Side-chain replacements in a nanobody against bacterial nucleoid occlusion protein

The starting design was a 117-residue nanobody (VHH) modelled against a bacterial nucleoid occlusion protein. All structures and binding changes here were computed, with a model judging predicted interfaces, and none was measured.

Target sequence: MLGQQHIIKLDIDCIRPNPAQPRRTFPTQELKELADSIASNGLLQPIVVRRDSNGYELVAGERRLRACKSLGMREVPVLITSCTERESAIFALTENLQREDLNMFEEAEGIRKLIEEWNITQEECAARLGRSQSAVANKLRLLKLPGSVRELILENHLTERHARALLRLPDVQQQKQVLELILKGQLNVQQTDQLINKILENTPKHRQHQMPIIKDMRIFENTIQHAVSTLRQTGVSAETFQTETDDYVEWVVRIPKPDSAGKKPA

Starting nanobody: QVQLAESGGGLVQPGGSLRLSCSASGGTFDILRMGWYRQAPGKQRELVASIGSSEGAITNYADSVKGRFTISRDNVEKRVYLEMNNLKPEDTAVYYCNADDGWDDYWGQGTQVTVSS

A model of the two together, with the target as the first chain:
């Protein structure tokens, strides 16, 4: 346990922003309210920085730092922590993810960065955010939706459960078509799921025409024909024929049995 | 995004006075920390004065200009001023207006102030 915290005052302009923190547009009314609170009550929680070769870098407290700057403060109380650049980035992203004004896709992107760019597990990410692992996995899946679909979901104030329902549709055009139906009918999540269930049950079996692992059937055909030719070189009169349907290619090889014995073609 | 334009520089005799003005456009002026910096030839740019955005905002001054210079701002006209009195030859520099929204710094082109007899 930490028995001692050393808070010092640093020149506010010596603190660099955290490069892993997403840039924000111009501060909102909330920052003005925070600045007013700091002016009335003082800065009750110190800003957390780390020391590096270039001076001091922000680890936590971006909004407090910006509020202090807007007030004109020259020095601010800081807590200097010994953490790596990786730990600093993880803290900054985790702090950002605790904001109540994030939309579902912003939250998902933050989770993706923690897991994929900073190599923490879904389990560790869930623990840091106070969430279940299934909640984290569900958020990550939202990023499979194309940007155009995400924009429509946000513009029309649809819920995360609507977004997850749309992920059941493999085709972007279907997702957009279903989205239009959801908006026109003002469908709730249950009605949306029922609509999608019906679409998926009525979808033609076009996926059965996909051959995902065979790049070129001619290579496979050549292998079969080579085997038959080898057999023919031994004097066996093998026959082949091919039938192709929408669903499969069928090859039949007919090899005469030896009890046709005595037949030796010249 | 925020654009700054300085005016009011020039040549003045020692003991004289100048008033620098900086207009700001773009962004939200009422949350910007504003300031004046100066850079003499061969020297690093240094803070002269800064002022916070709120009414009754905190002002800061370099020790070398305290009591002689006054920073003020007009949030309606989106201007910041530097009243410079009892000017000395060591005040000779290019003076730059600065705005800081907590993420980015914005700078003007600078205005020359020369104090010489």

Residues were numbered sequentially along each chain, without an antibody numbering scheme. The nanobody sat across the end of a target helix and the loop after it, from K69 to R74. In CDR2, S53 and I58 made backbone-to-backbone hydrogen bonds with target S70 and L71, respectively, and I58 also rested against target G72 and M73. Framework residue N60 hydrogen-bonded to the backbone of target G72 and touched target R74.

In CDR1, D30 formed a salt bridge with target K32, I31 touched target F26, and R33 paired with target D13 while lying against target K69 and G72. In CDR3, D100 formed a salt bridge with target K69, and W103 met target P17, R23 and E62.

The first design, I58F, ranked about level with the start. Phenylalanine kept the backbone hydrogen bond and the contacts with target G72 and M73, and added packing against target L71. Elsewhere, binder W103 lost contact with target P17. The site seemed to accept a larger hydrophobic side chain without rewarding it, and the starting design was retained.

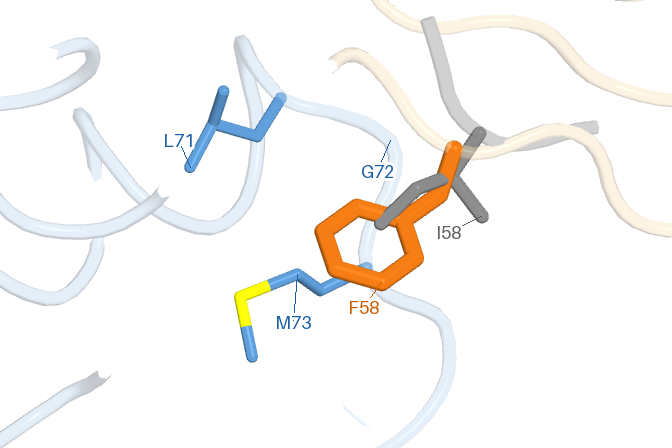
I58F beside target L71, G72 and M73, with the old side chain in gray, the new one in orange and target residues in blue. These views use one predicted model apiece and draw its polar contacts as dashes; a bond that most other predictions lack is treated as absent in the text.

S53A/I58P brought a large predicted loss. The complex could not be modelled reliably, so there were no new contacts to inspect. Both original residues had hydrogen-bonded to the target backbone. Alanine lacks the serine hydroxyl, while proline has no backbone NH and restricts the shape of the chain. Either replacement could have disturbed the pairing, and neither was kept.

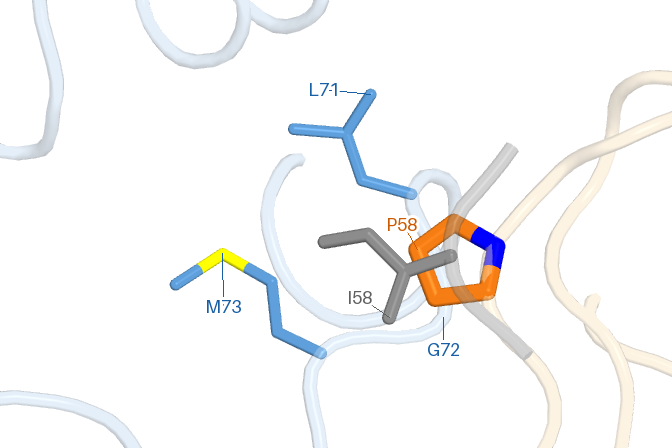
The I58P replacement with target L71, G72 and M73.

R33K also ranked far lower than the start, and gave no dependable placement on the target. Arginine had bridged to target D13 while lying against target K69 and G72. Lysine preserves the positive charge, so the result suggested a need for arginine's longer reach or its flat guanidinium group, which can pack and donate hydrogen bonds at once. R33 stayed.

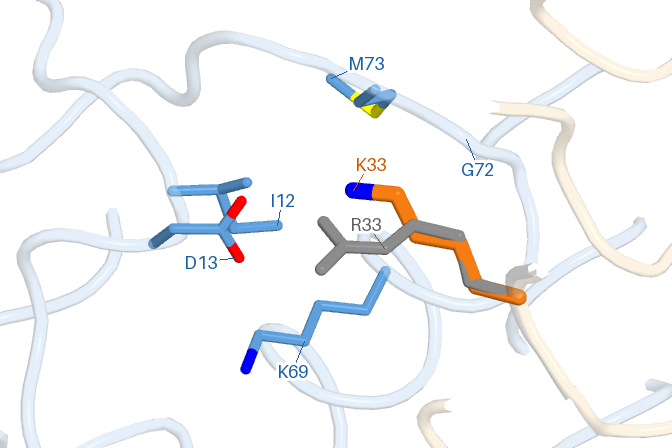
R33K laid onto the earlier design's pose, with target I12, D13, K69, G72 and M73.

G56N/D105N ranked higher than the start. In CDR2, glycine had made no steady contact, whereas N56 reached the helical residue A39 of the target. Position 105 in CDR3 had no steady partner before or after, though the replacement removed a negative charge. Binder W103 lost its packing against target E62. The new A39 contact may have helped, but neither replacement was tested alone. Both were carried forward in the best design so far.

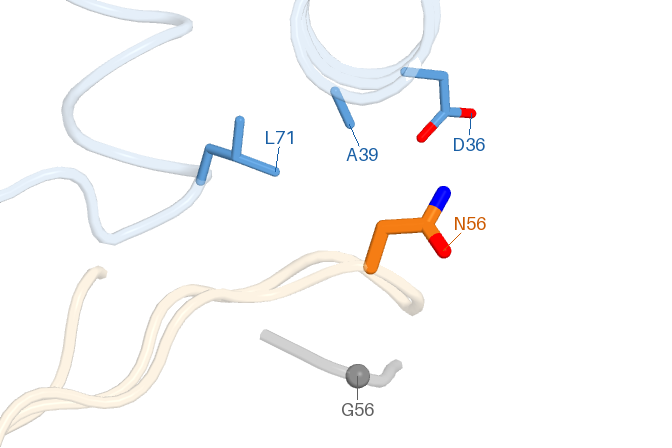
The G56N replacement with target D36, A39 and L71.

On that background, I31L/I58N gave a predicted loss and was dropped. Binder I31 by then lay against target T28 and L31, and leucine kept those contacts. N58 preserved the backbone bond to target L71 but no longer touched target M73. The salt bridge from binder D30 to target K32 also disappeared, and binder R33 came close to the like-charged target K69. A polar amide may have been a poor partner for methionine, although the paired replacements left the cause uncertain.

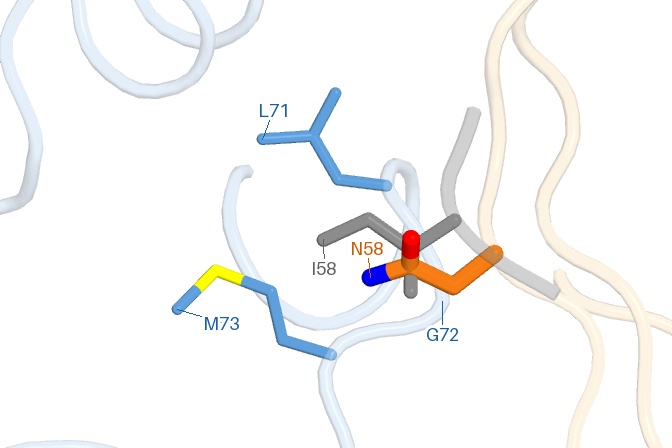
The I58N replacement with target L71, G72 and M73.

D104E left the ranking essentially unchanged. In the best design so far, this CDR3 aspartate formed a salt bridge with target R23, and glutamate did the same, while binder W103 lost a contact with target R66. Either acid apparently reached the arginine, and D104 was kept.

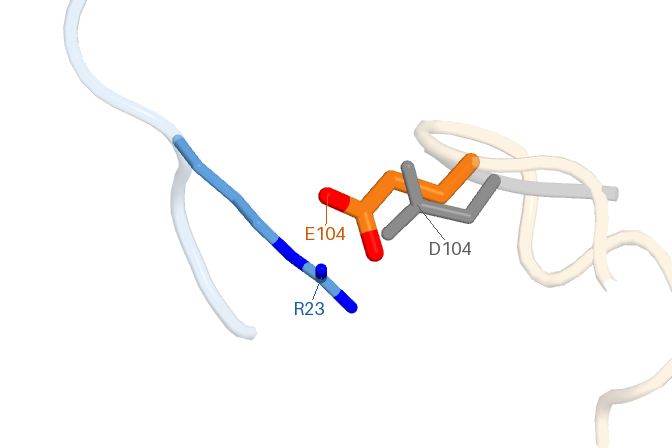
The D104E replacement with target R23.

G102D came out about even with the best design so far. Glycine in CDR3 had only grazed target K69. Aspartate packed against target R66 and formed salt bridges with target R66 and K69, but also sat near the negative target E62. The CDR1 contacts shifted too: binder F29 gained target R23, R24 and T25, while binder D30 lost its salt bridge and I31 its packing. These gains and costs may have cancelled, and the replacement was not adopted.

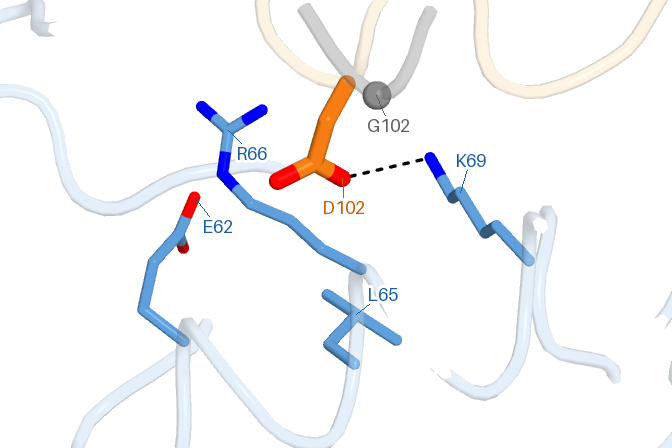
The G102D replacement with target E62, L65, R66 and K69.

With S50H, the design ranked far lower and was discarded. The small CDR2 serine had made only glancing contact with target R74, and the histidine variant yielded no trustworthy complex. Its ring may have crowded the target loop or neighbouring binder residues, but there were no contacts to confirm this.

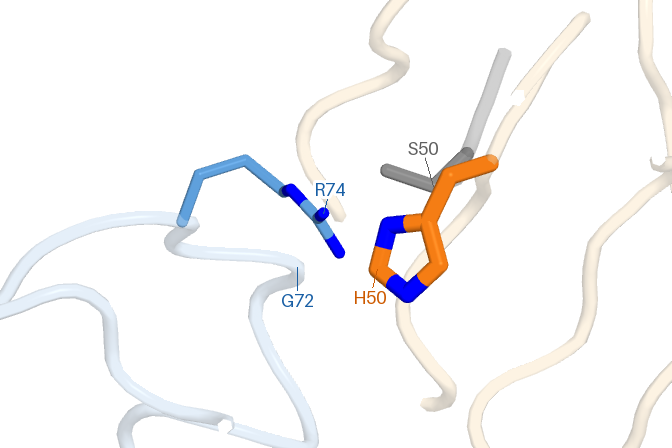
The S50H replacement with target G72 and R74.

I58F, now tried alongside N56 and N105, again made no clear difference to the ranking. Phenylalanine held the backbone bond and the contacts with target G72 and M73, and added packing on target L71. Nothing was lost elsewhere this time, which suggested that the added contact itself was worth little. Isoleucine remained.

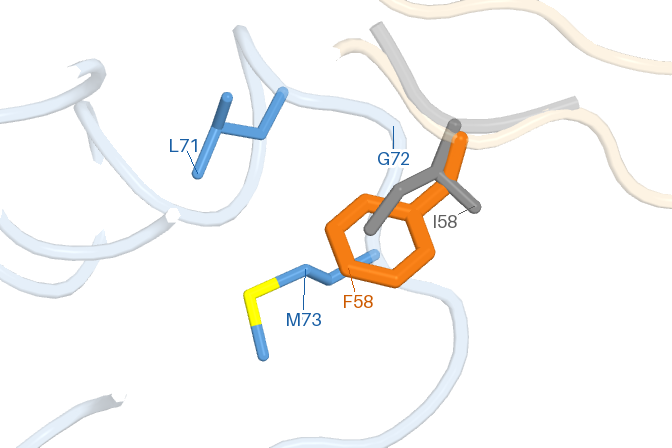
I58F in the G56N/D105N background, with target L71, G72 and M73.

I58R ranked lower than the best design so far and was set aside. Like asparagine, arginine kept the backbone bond to target L71 but lost target M73. Binder S53 gave up a hydrogen bond to target S70 as S54 began bonding there, and binder R33 approached target K69. This single replacement supported the inference that position 58 preferred a hydrophobic side chain against the methionine.

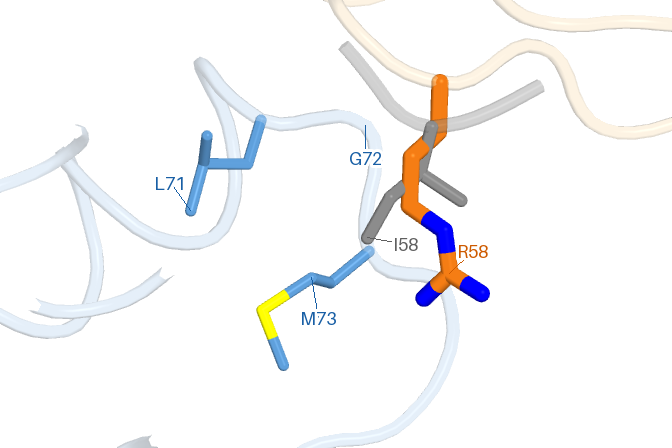
The I58R replacement with target L71, G72 and M73.

G102W produced a predicted gain. Where glycine had just brushed target K69, tryptophan lay against target I15, R16, P17, L58, E62, L65 and R66. Neighbouring W103 lost target R66 but gained a hydrogen bond to target E62. Binder T28 met the target's own T28, and binder R33 moved near the positive target K69. The broad indole ring probably covered a partly hydrophobic patch that neither glycine nor aspartate could fill. This became the best design so far.

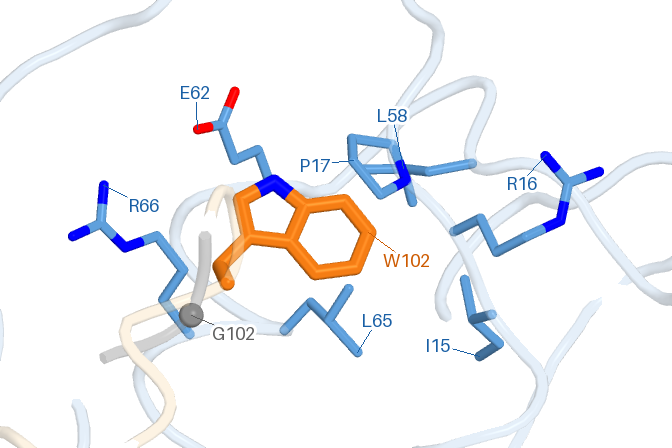
The G102W replacement with target I15, R16, P17, L58, E62, L65 and R66.

Adding S54G ranked higher still, and the replacement was carried forward. Serine had lightly touched target S70 and L71, and glycine made no steady contact, so the contacts did not explain the gain. Glycine's greater backbone freedom may have eased the CDR2 turn beside S53.

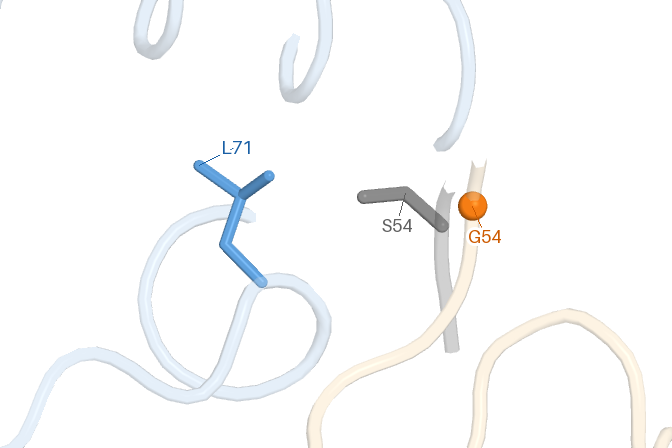
The S54G replacement with target L71.

N56Y brought neither a predicted gain nor a loss. Tyrosine kept the contact with target A39 and extended to target D36, but binder S53 lost a hydrogen bond to the backbone of target S70. The extra packing may have been offset by that loss, and N56 was retained.

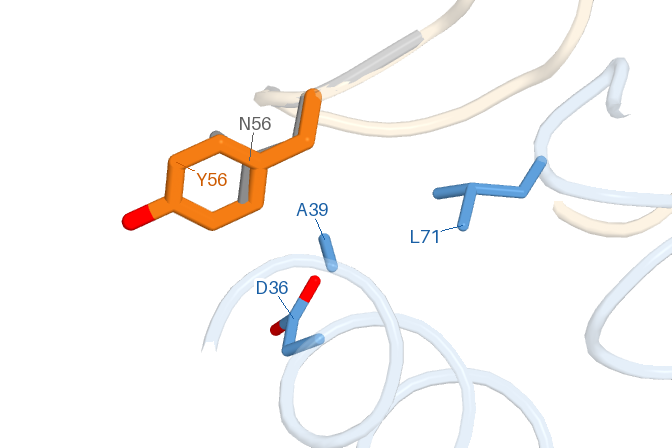
The N56Y replacement with target D36, A39 and L71.

I58L/W103F ranked lower than the best design so far. Leucine kept the backbone bond and the contacts with target G72 and M73, but lost the packing on target L71 that isoleucine made in this background. Phenylalanine still met target P17 and R23 but, lacking the indole NH, lost the hydrogen bond to target E62. Either change could have contributed, and neither was kept.

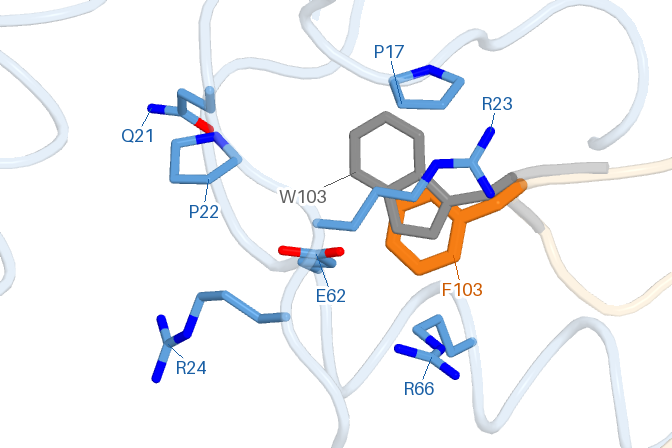
The W103F replacement with target P17, Q21, P22, R23, R24, E62 and R66.

The best design overall was S54G/G56N/G102W/D105N. It ranked far higher than the start, and its interface was predicted with moderate confidence.

Final nanobody: QVQLAESGGGLVQPGGSLRLSCSASGGTFDILRMGWYRQAPGKQRELVASIGSGENAITNYADSVKGRFTISRDNVEKRVYLEMNNLKPEDTAVYYCNADDWWDNYWGQGTQVTVSS

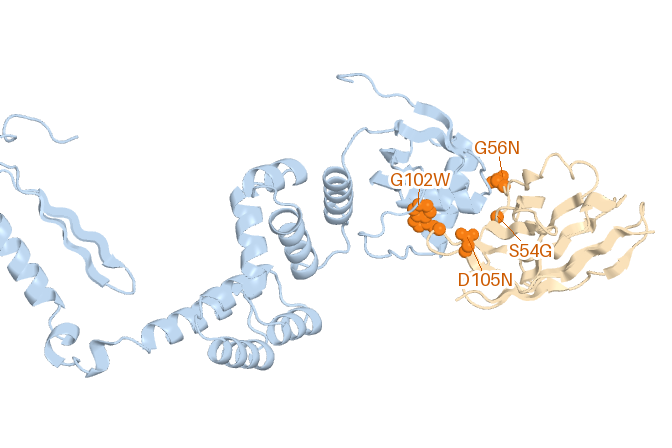
The whole final complex, with the target in pale blue, the binder in pale orange and side chains that differ from the start as orange spheres.

Against this target, the predictions favored a binder that paired its CDR2 backbone with target S70 and L71 through S53 and I58, supported by N60 at target G72. Position 58 did best with isoleucine or phenylalanine against target M73. In CDR3, they favored tryptophan at 102, covering the patch around target I15, P17, L58 and L65, alongside W103 with its hydrogen bond to target E62. The modelled salt bridges ran from binder R33 to target D13, D30 to target K32, D100 to target K69, and either acid at 104 to target R23. Glycine was preferred at 54, and N56 and N105 were favored as a pair.

The predictions argued against lysine at binder position 33, histidine in place of the small serine at 50, and arginine at 58, as well as the combinations S53A/I58P, I31L/I58N and I58L/W103F. Extra contacts alone were not enough: the larger rings at 56 and 58 and the new salt bridges from 102 gave no predicted gain.